A minibinder against diaminopimelate epimerase

The starting design is an 85-residue minibinder that rests two helices, a short strand and a loop against diaminopimelate epimerase from Pseudomonadota. All structures and binding effects described here are computed, and none has been measured.

Target sequence: MKLKFSKMHGLGNDFMVIDGVRQTVSLTPEQIRLLGNRQLGIGFDQLLLVEPAREAGHDFRYRIFNNDGGEVEQCGNGARCFAKFVRDQGLTGKSRIEVETRAA

Starting design: SRLSPKEMALALLLTLEAEPEDDGPWSSDDFSEHLKTMAGNLMAMMREDPDASEDLLEEGEAAKEDFFKTGDSSALKAFLKKVLA

Predicted structure:
Amino acid sequence: MKLKFSKMHGLGNDFMVIDGVRQTVSLTPEQIRLLGNRQLGIGFDQLLLVEPAREAGHDFRYRIFNNDGGEVEQCGNGARCFAKFVRDQGLTGKSRIEVETRAA
Amino acid sequence: SRLSPKEMALALLLTLEAEPEDDGPWSSDDFSEHLKTMAGNLMAMMREDPDASEDLLEEGEAAKEDFFKTGDSSALKAFLKKVLA
Repeated sequence: MKLKFSKMHGLGNDFMVIDGVRQTVSLTPEQIRLLGNRQLGIGFDQLLLVEPAREAGHDFRYRIFNNDGGEVEQCGNGARCFAKFVRDQGLTGKSRIEVETRAA
Repeated sequence: SRLSPKEMALALLLTLEAEPEDDGPWSSDDFSEHLKTMAGNLMAMMREDPDASEDLLEEGEAAKEDFFKTGDSSALKAFLKKVLA
């Protein structure tokens, strides 16, 4: 089964957004770097991976990776893209989503 | 910014295993043309590689042409896995 993804924009940045709730996703930093290359891969500033929350009281978590493959802290554009993606894909009916983020 | 033949092969394999959602910015034609460009670039790089076998180059060219003509990536994926082995 192919990996489904969406391309999304937020204030001048673009994202490769992946539903990691309905898909099994396993990407290494090297694979993320290669996918992020605009000429030789998908092309993105950041990859946004949506996952189930690990802790009670949260609906989802998201992880962000730069196009060099490195995981980074959440950002405002990522949060907006995440919220839109979660609602558009029907992952929640809530108006307010409790989000777990990577501490760093 | 220059990838090795193995890195380009992996990038192409990963991209061939990906599919854009229907309402994204990429049309299926644009994505298909991008994949064809990637395959062409890989074969151009491999032709310049002094260690590339002539049999492997012939296989890759045939797999690329089959993908260009039919849109079926099966032979191309098999070729890429050989490059990565």

The binder's first helix lays L10 and L14 against a helical patch formed by target Q31, L34 and L35. Binder residues 17 to 21 run alongside a target strand, making backbone hydrogen bonds to its L3 and F5. Binder A18, P20, W26 and F31 gather around target F5, while the second helix covers the target loop containing L40, G41 and I42. Each mutant is built on the best design so far, called the baseline, and compared with it.

1. A11I enlarges a first-helix alanine that only grazes target L34 and L40. The mutant is predicted to bind worse. Isoleucine packs against both leucines, so the contacts do not explain the loss, though its β-branched shape may suit the helix poorly.

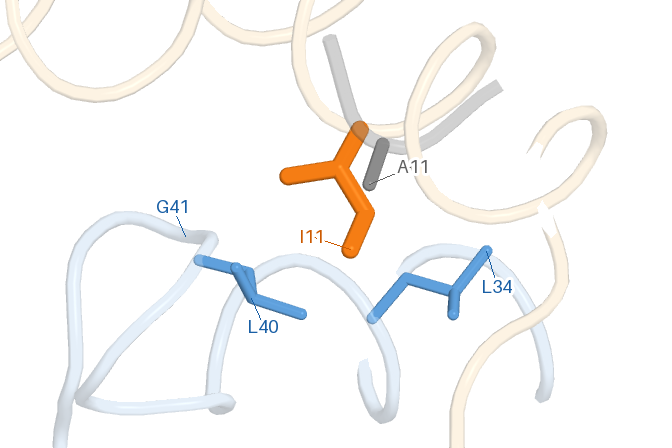
A11I beside target L34, L40 and G41, with the old side chain gray, the new one orange and target residues blue. The close-ups each come from a single predicted structure, whose polar contacts are dashed; a bond that most other predictions lack is treated as absent in the text.

2. E7D shortens a first-helix glutamate that forms a salt bridge with target R33 near the like-charged target E30, and A18G removes a strand methyl group resting on target F5. The calculation strongly disfavors the pair. No reliable pose emerges. Aspartate's shorter reach or glycine's flexibility could each be responsible.

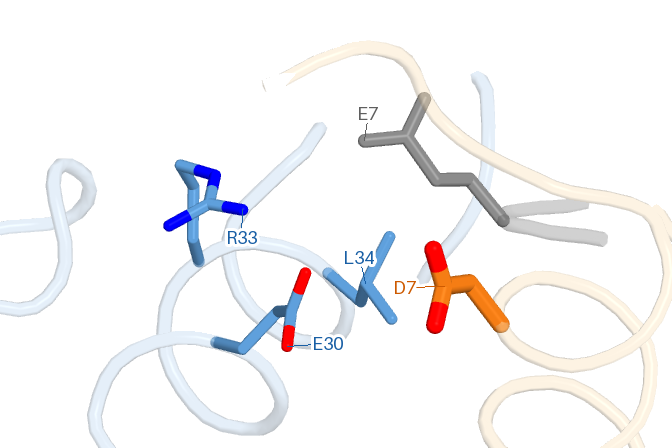
E7D with target E30, R33 and L34.

3. A11V and L14Y alter the first helix, where A11 lightly touches target L34 and L40, and L14 lies against target Q31 and L35. This mutant ranks far lower. The binder cannot be placed with confidence, perhaps because the added bulk keeps the helix from seating.

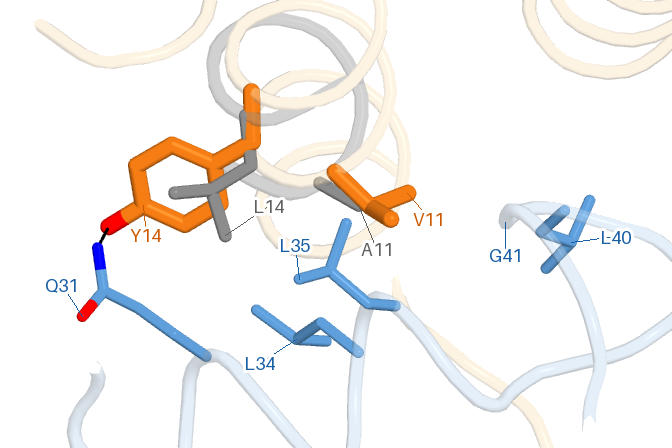
L14Y and A11V with target Q31, L34, L35 and L40.

4. M8T replaces a first-helix methionine lying on target L40, and E17N changes the end of that helix, whose backbone bonds to target L3. Together they are predicted to be helpful, and both enter the baseline. Each position keeps its contact, and binder E7 gains packing against target L34. These small differences do not reveal which swap matters.

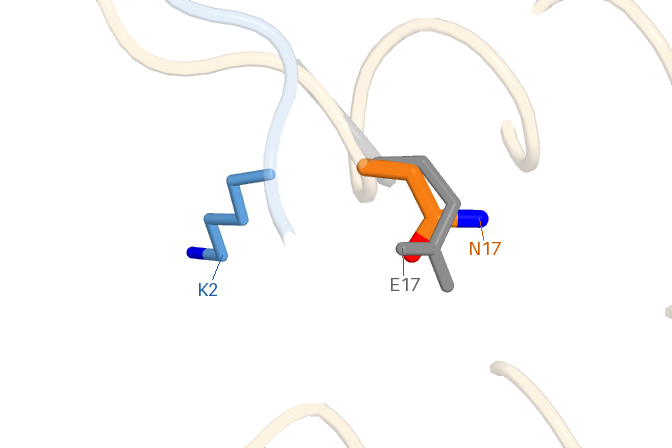
E17N beside target K2.

5. E19Y and P20I change the strand. E19 packs against target K2 and K4 and pairs with the target backbone, while P20 rests on target F5. Predicted binding is far worse. The backbone bonds survive and I20 still meets F5, but Y19 loses K2, and binder E21 and W26 stop packing on F5, despite new contacts elsewhere. Removing a negative charge beside two lysines may contribute.

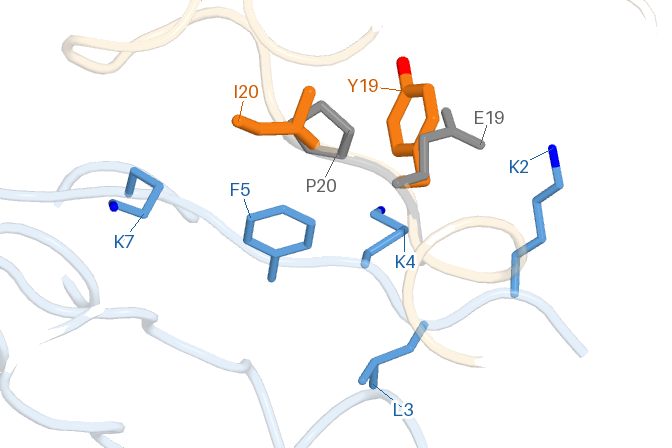
E19Y and P20I with target K2, L3, K4 and F5.

6. P20V alone replaces the strand proline on target F5. The swap is predicted to be harmless, with no gain, and is not kept. Valine holds the F5 contact, and the following binder loop adds contacts with target S6, K7 and H9. A compact nonpolar side chain seems sufficient here, even without proline's ring.

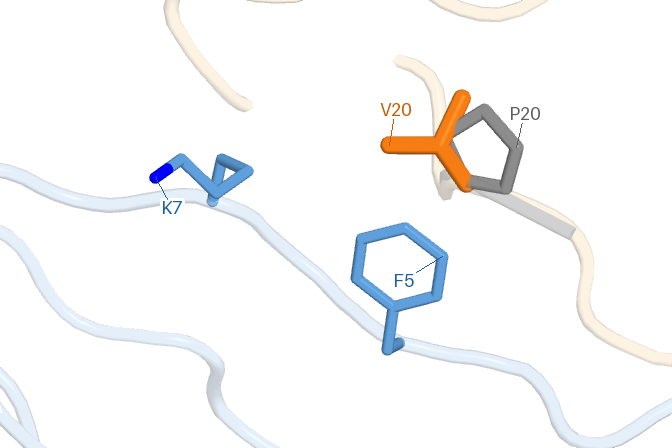
P20V with target F5 and K7.

7. L10I exchanges a first-helix leucine on target L34 for its isomer. The rank is about the same, and the baseline stands. Isoleucine covers the same residue, suggesting that this hydrophobic contact does not demand an exact shape.

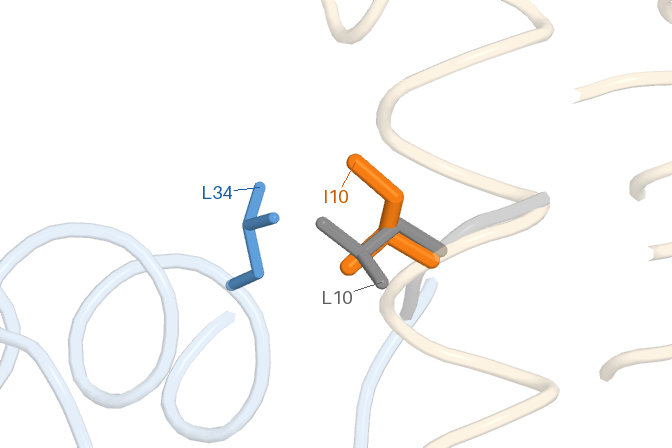
L10I beside target L34.

8. E7D and E21D shorten two glutamates. E7 pairs with target R33 and touches L34, while E21, in the loop, lies along target K4, F5 and S6. The mutant is disfavored by the calculation. D7 loses the salt bridge yet stays near target E30, and D21 trades packing on K4 and F5 for hydrogen bonds to target S6 and Q89. Uncompensated repulsion at position 7 is one plausible cost.

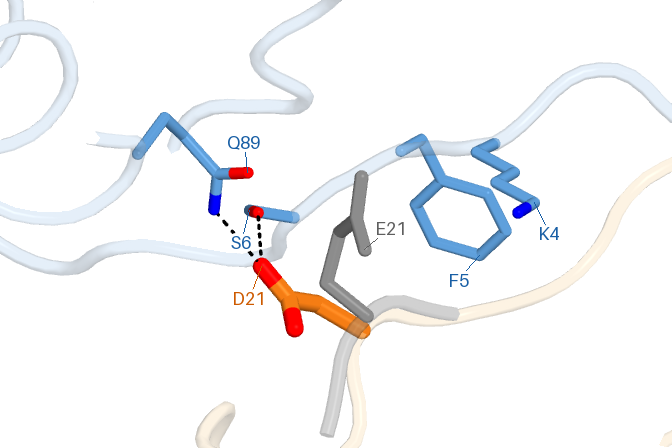
E21D with target K4, F5, S6 and Q89.

9. F31L removes a second-helix aromatic ring that sits against target F5. The swap is predicted to be harmful. Leucine no longer reaches F5 and only brushes target I42, so it probably underfills this hydrophobic site.

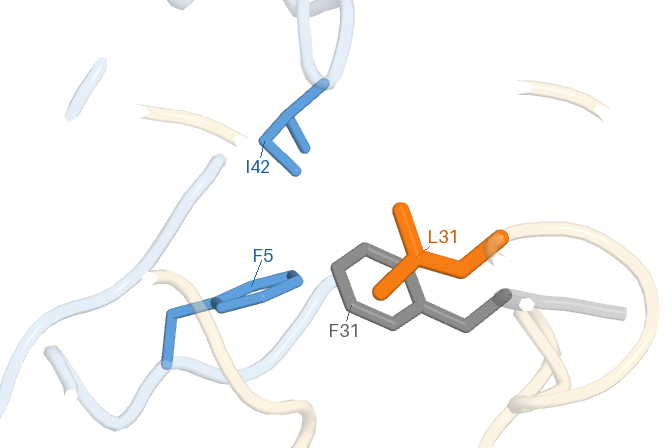
F31L with target F5 and I42.

10. G24S adds a side chain to a loop glycine that scarcely meets target K7. Predicted binding is essentially unchanged, and glycine stays. Serine makes only glancing contact with target F5, S6 and K7, apparently too little to matter.

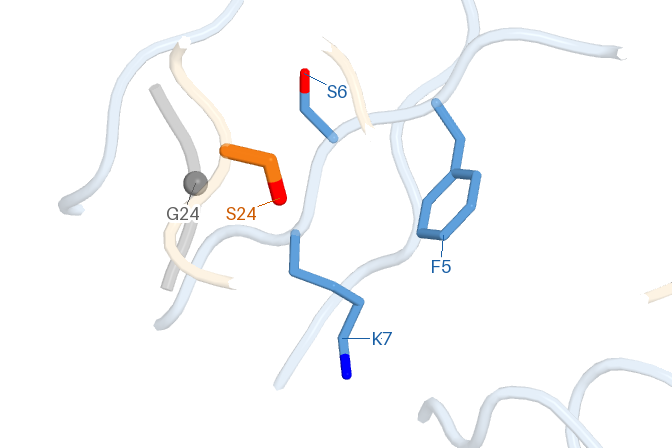
G24S with target F5, S6 and K7.

11. P20N and E21D replace the proline on target F5 and the glutamate lying along target K4, F5 and S6. The pair ranks far below the baseline. N20 still touches F5, and D21 again bonds to target S6 and Q89 at the expense of packing. A polar amide is probably a poor partner for the F5 ring, although neither swap is isolated.

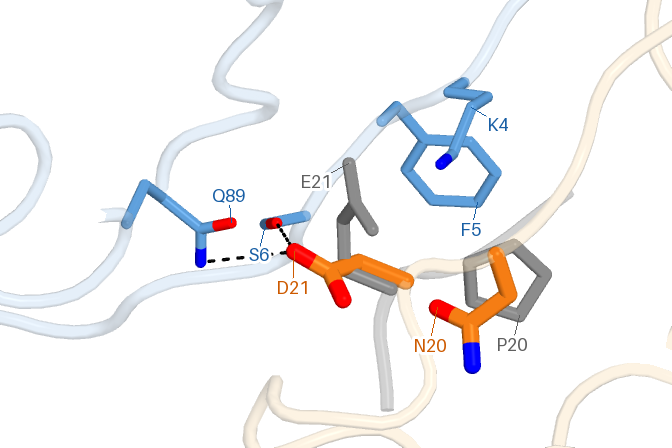
E21D and P20N with target K4, F5, S6 and Q89.

12. A18E puts an acid in place of the strand alanine on target F5. The mutant is predicted to bind far worse. It yields no trustworthy pose, and the likely cause is a long, charged side chain entering a snug nonpolar space.

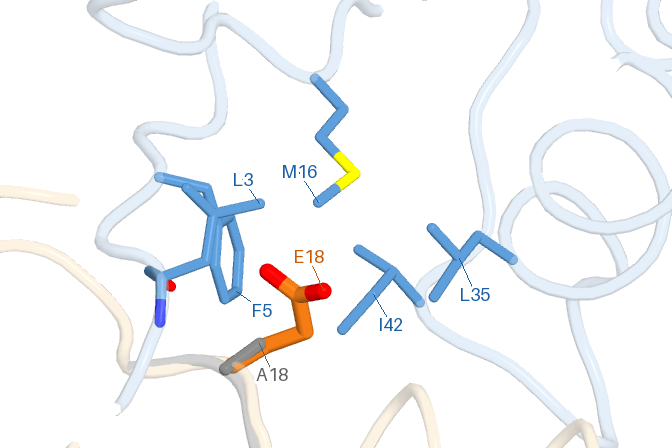
A18E with target L3, F5, M16, L35 and I42.

13. E7R reverses the charge paired with target R33, and E21W puts a large ring where glutamate lies along target K4, F5 and S6. The combination is predicted to be very harmful. R7 now forms a salt bridge with target E30, and W21 reaches target D19, F85 and Q89. These gains may be outweighed by losing the R33 bridge, the packing of position 21 on F5 and S6, and that of binder L3 on target L34.

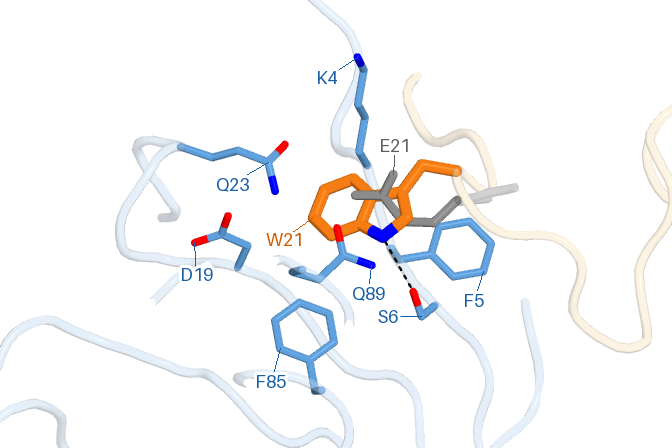
E21W with target K4, D19, F85 and Q89.

14. E21A and P25G trim two loop residues, the glutamate along target K4, F5 and S6 and a proline resting on target K7. The calculation favors this mutant, which becomes the baseline. Both positions give up packing, but A21 keeps its backbone bond to F5, and binder G24 gains one to K7. The looser loop may follow the target strand more closely, though neither swap can be credited alone.

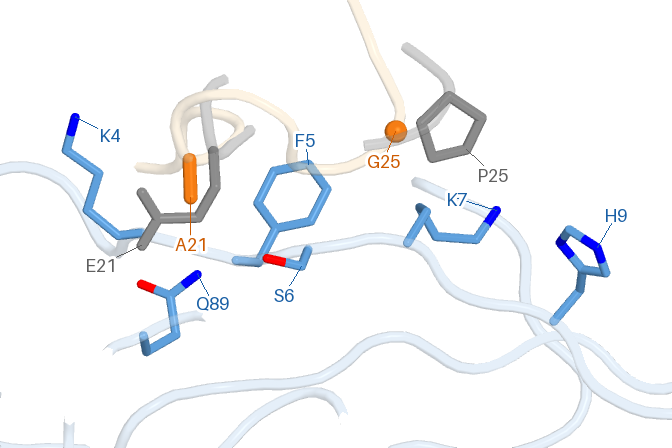
E21A and P25G with target K4, F5, S6 and K7.

15. P20M replaces the proline on target F5, and A21V enlarges the alanine whose backbone bonds to that same residue. The mutant ranks lower. M20 retains F5 and V21 picks up target K4, but binder E19 loses its salt bridge to K4. That ion pair may be worth more than the added packing.

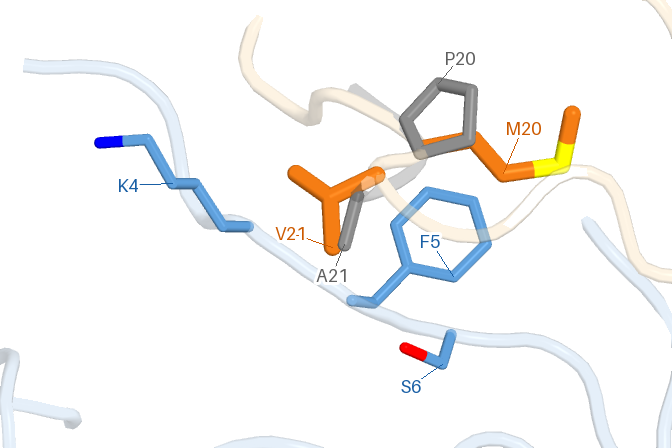
A21V and P20M with target K4, F5 and S6.

16. M38A shortens a second-helix methionine that now lies against target G41. The mutant is predicted to bind better and is carried forward. A38 packs on target L40. In the first helix, A11 also gains L40, L14 gains target L34, and T15 bonds to the L40 backbone, while a few other contacts lapse. Removing methionine may let both helices resettle around the target loop.

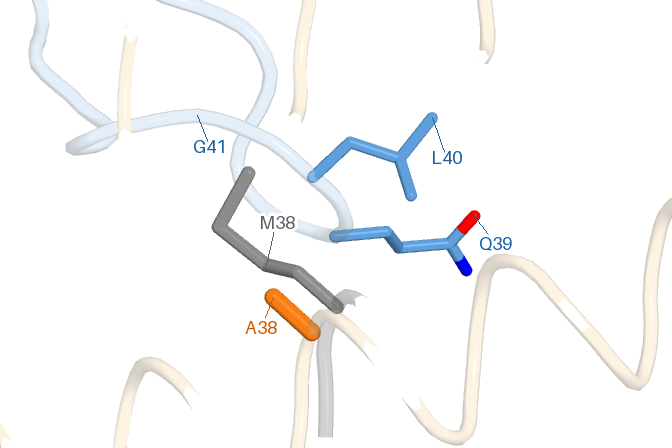
M38A with target Q39, L40 and G41.

17. N17K and G24L change residues whose backbones bond to target L3 and K7, respectively. The pair is predicted to be harmless but brings no benefit, so neither is kept. K17 preserves its bond, as a main-chain contact allows. L24 exchanges its bond for packing on target D88, possibly an even trade.

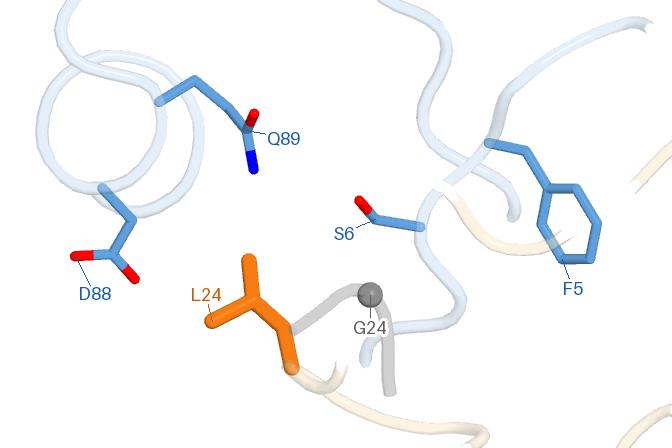
G24L with target F5, S6, D88 and Q89.

18. G24H alone replaces the loop glycine bonded to target K7. It ranks level with the baseline, which is retained. Histidine packs against target M8 in place of that bond, again suggesting a permissive position.

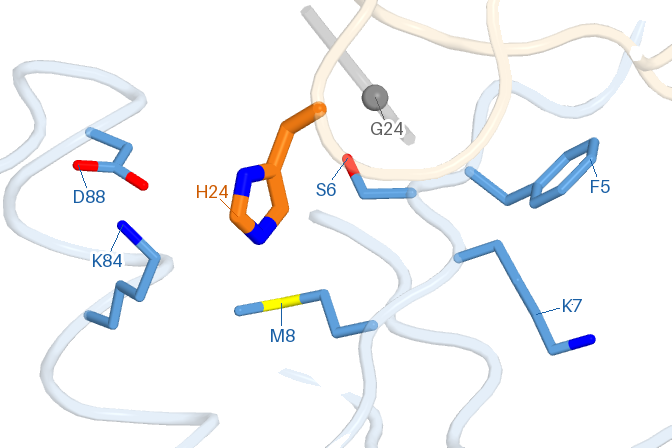
G24H with target K7, M8, K84 and D88.

19. L10F enlarges the leucine on target L34, and A38R lengthens the alanine on target L40. The calculation shows no clear preference, and the baseline stays. F10 adds target Q31, while the new arginine packs on target Q39 and L40 and bonds to the backbone of target R38. Unless the two swaps offset each other, small size is not essential at binder position 38.

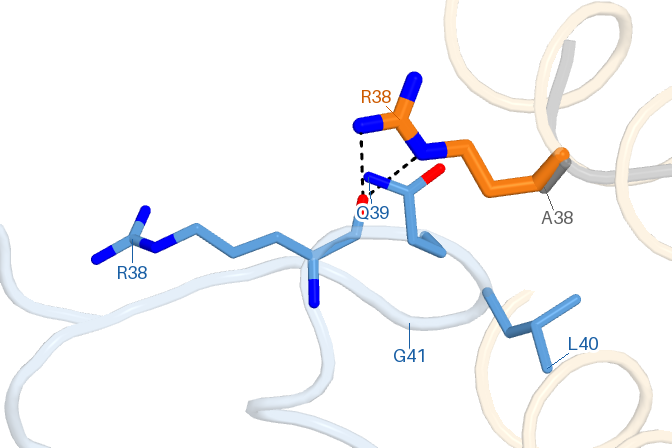
A38R with target R38, Q39, L40 and G41.

The best design is mutant 16, which carries M8T, E17N, E21A, P25G and M38A. It ranks far higher than the start, and its interface is predicted with confidence.

Final design: SRLSPKETALALLLTLNAEPADDGGWSSDDFSEHLKTAAGNLMAMMREDPDASEDLLEEGEAAKEDFFKTGDSSALKAFLKKVLA

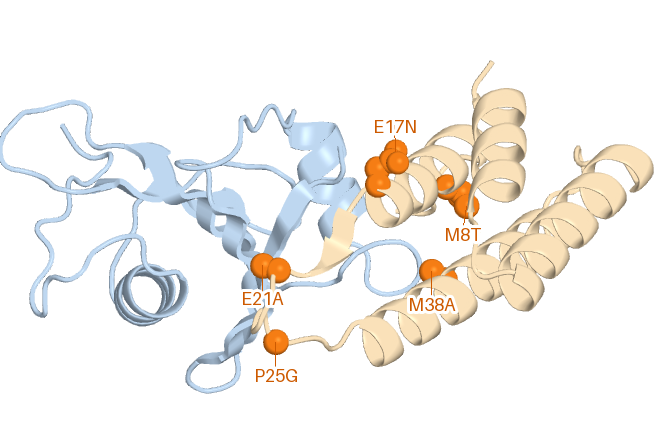
The final complex, with the target pale blue, the binder pale orange and side chains that differ from the start as orange spheres.

Against this target, the predictions favor a binder that pairs its backbone with target L3, F5 and K7 and surrounds the F5 ring with nonpolar groups. On the binder, that means alanine at 18, proline or valine at 20 and phenylalanine rather than leucine at 31, alongside W26, which is never varied. Glutamate at 18 is strongly disfavored. The best-ranked designs also keep E7 and E19 opposite target R33 and K4, although the evidence for both comes from double swaps.

Over target L34, L35 and L40, the predictions favor a hydrophobic helix face with alanine at binder position 11, leucine at 14 and some freedom of shape at 10. Larger, β-branched residues at 11 appear best avoided. Alanine is preferred to methionine at 38, while T8 with N17, and A21 with G25, are favored as pairs. Position 24 accepts varied side chains. Extra contacts alone are a poor guide, since every predicted improvement here comes from smaller side chains that preserve the backbone pairing.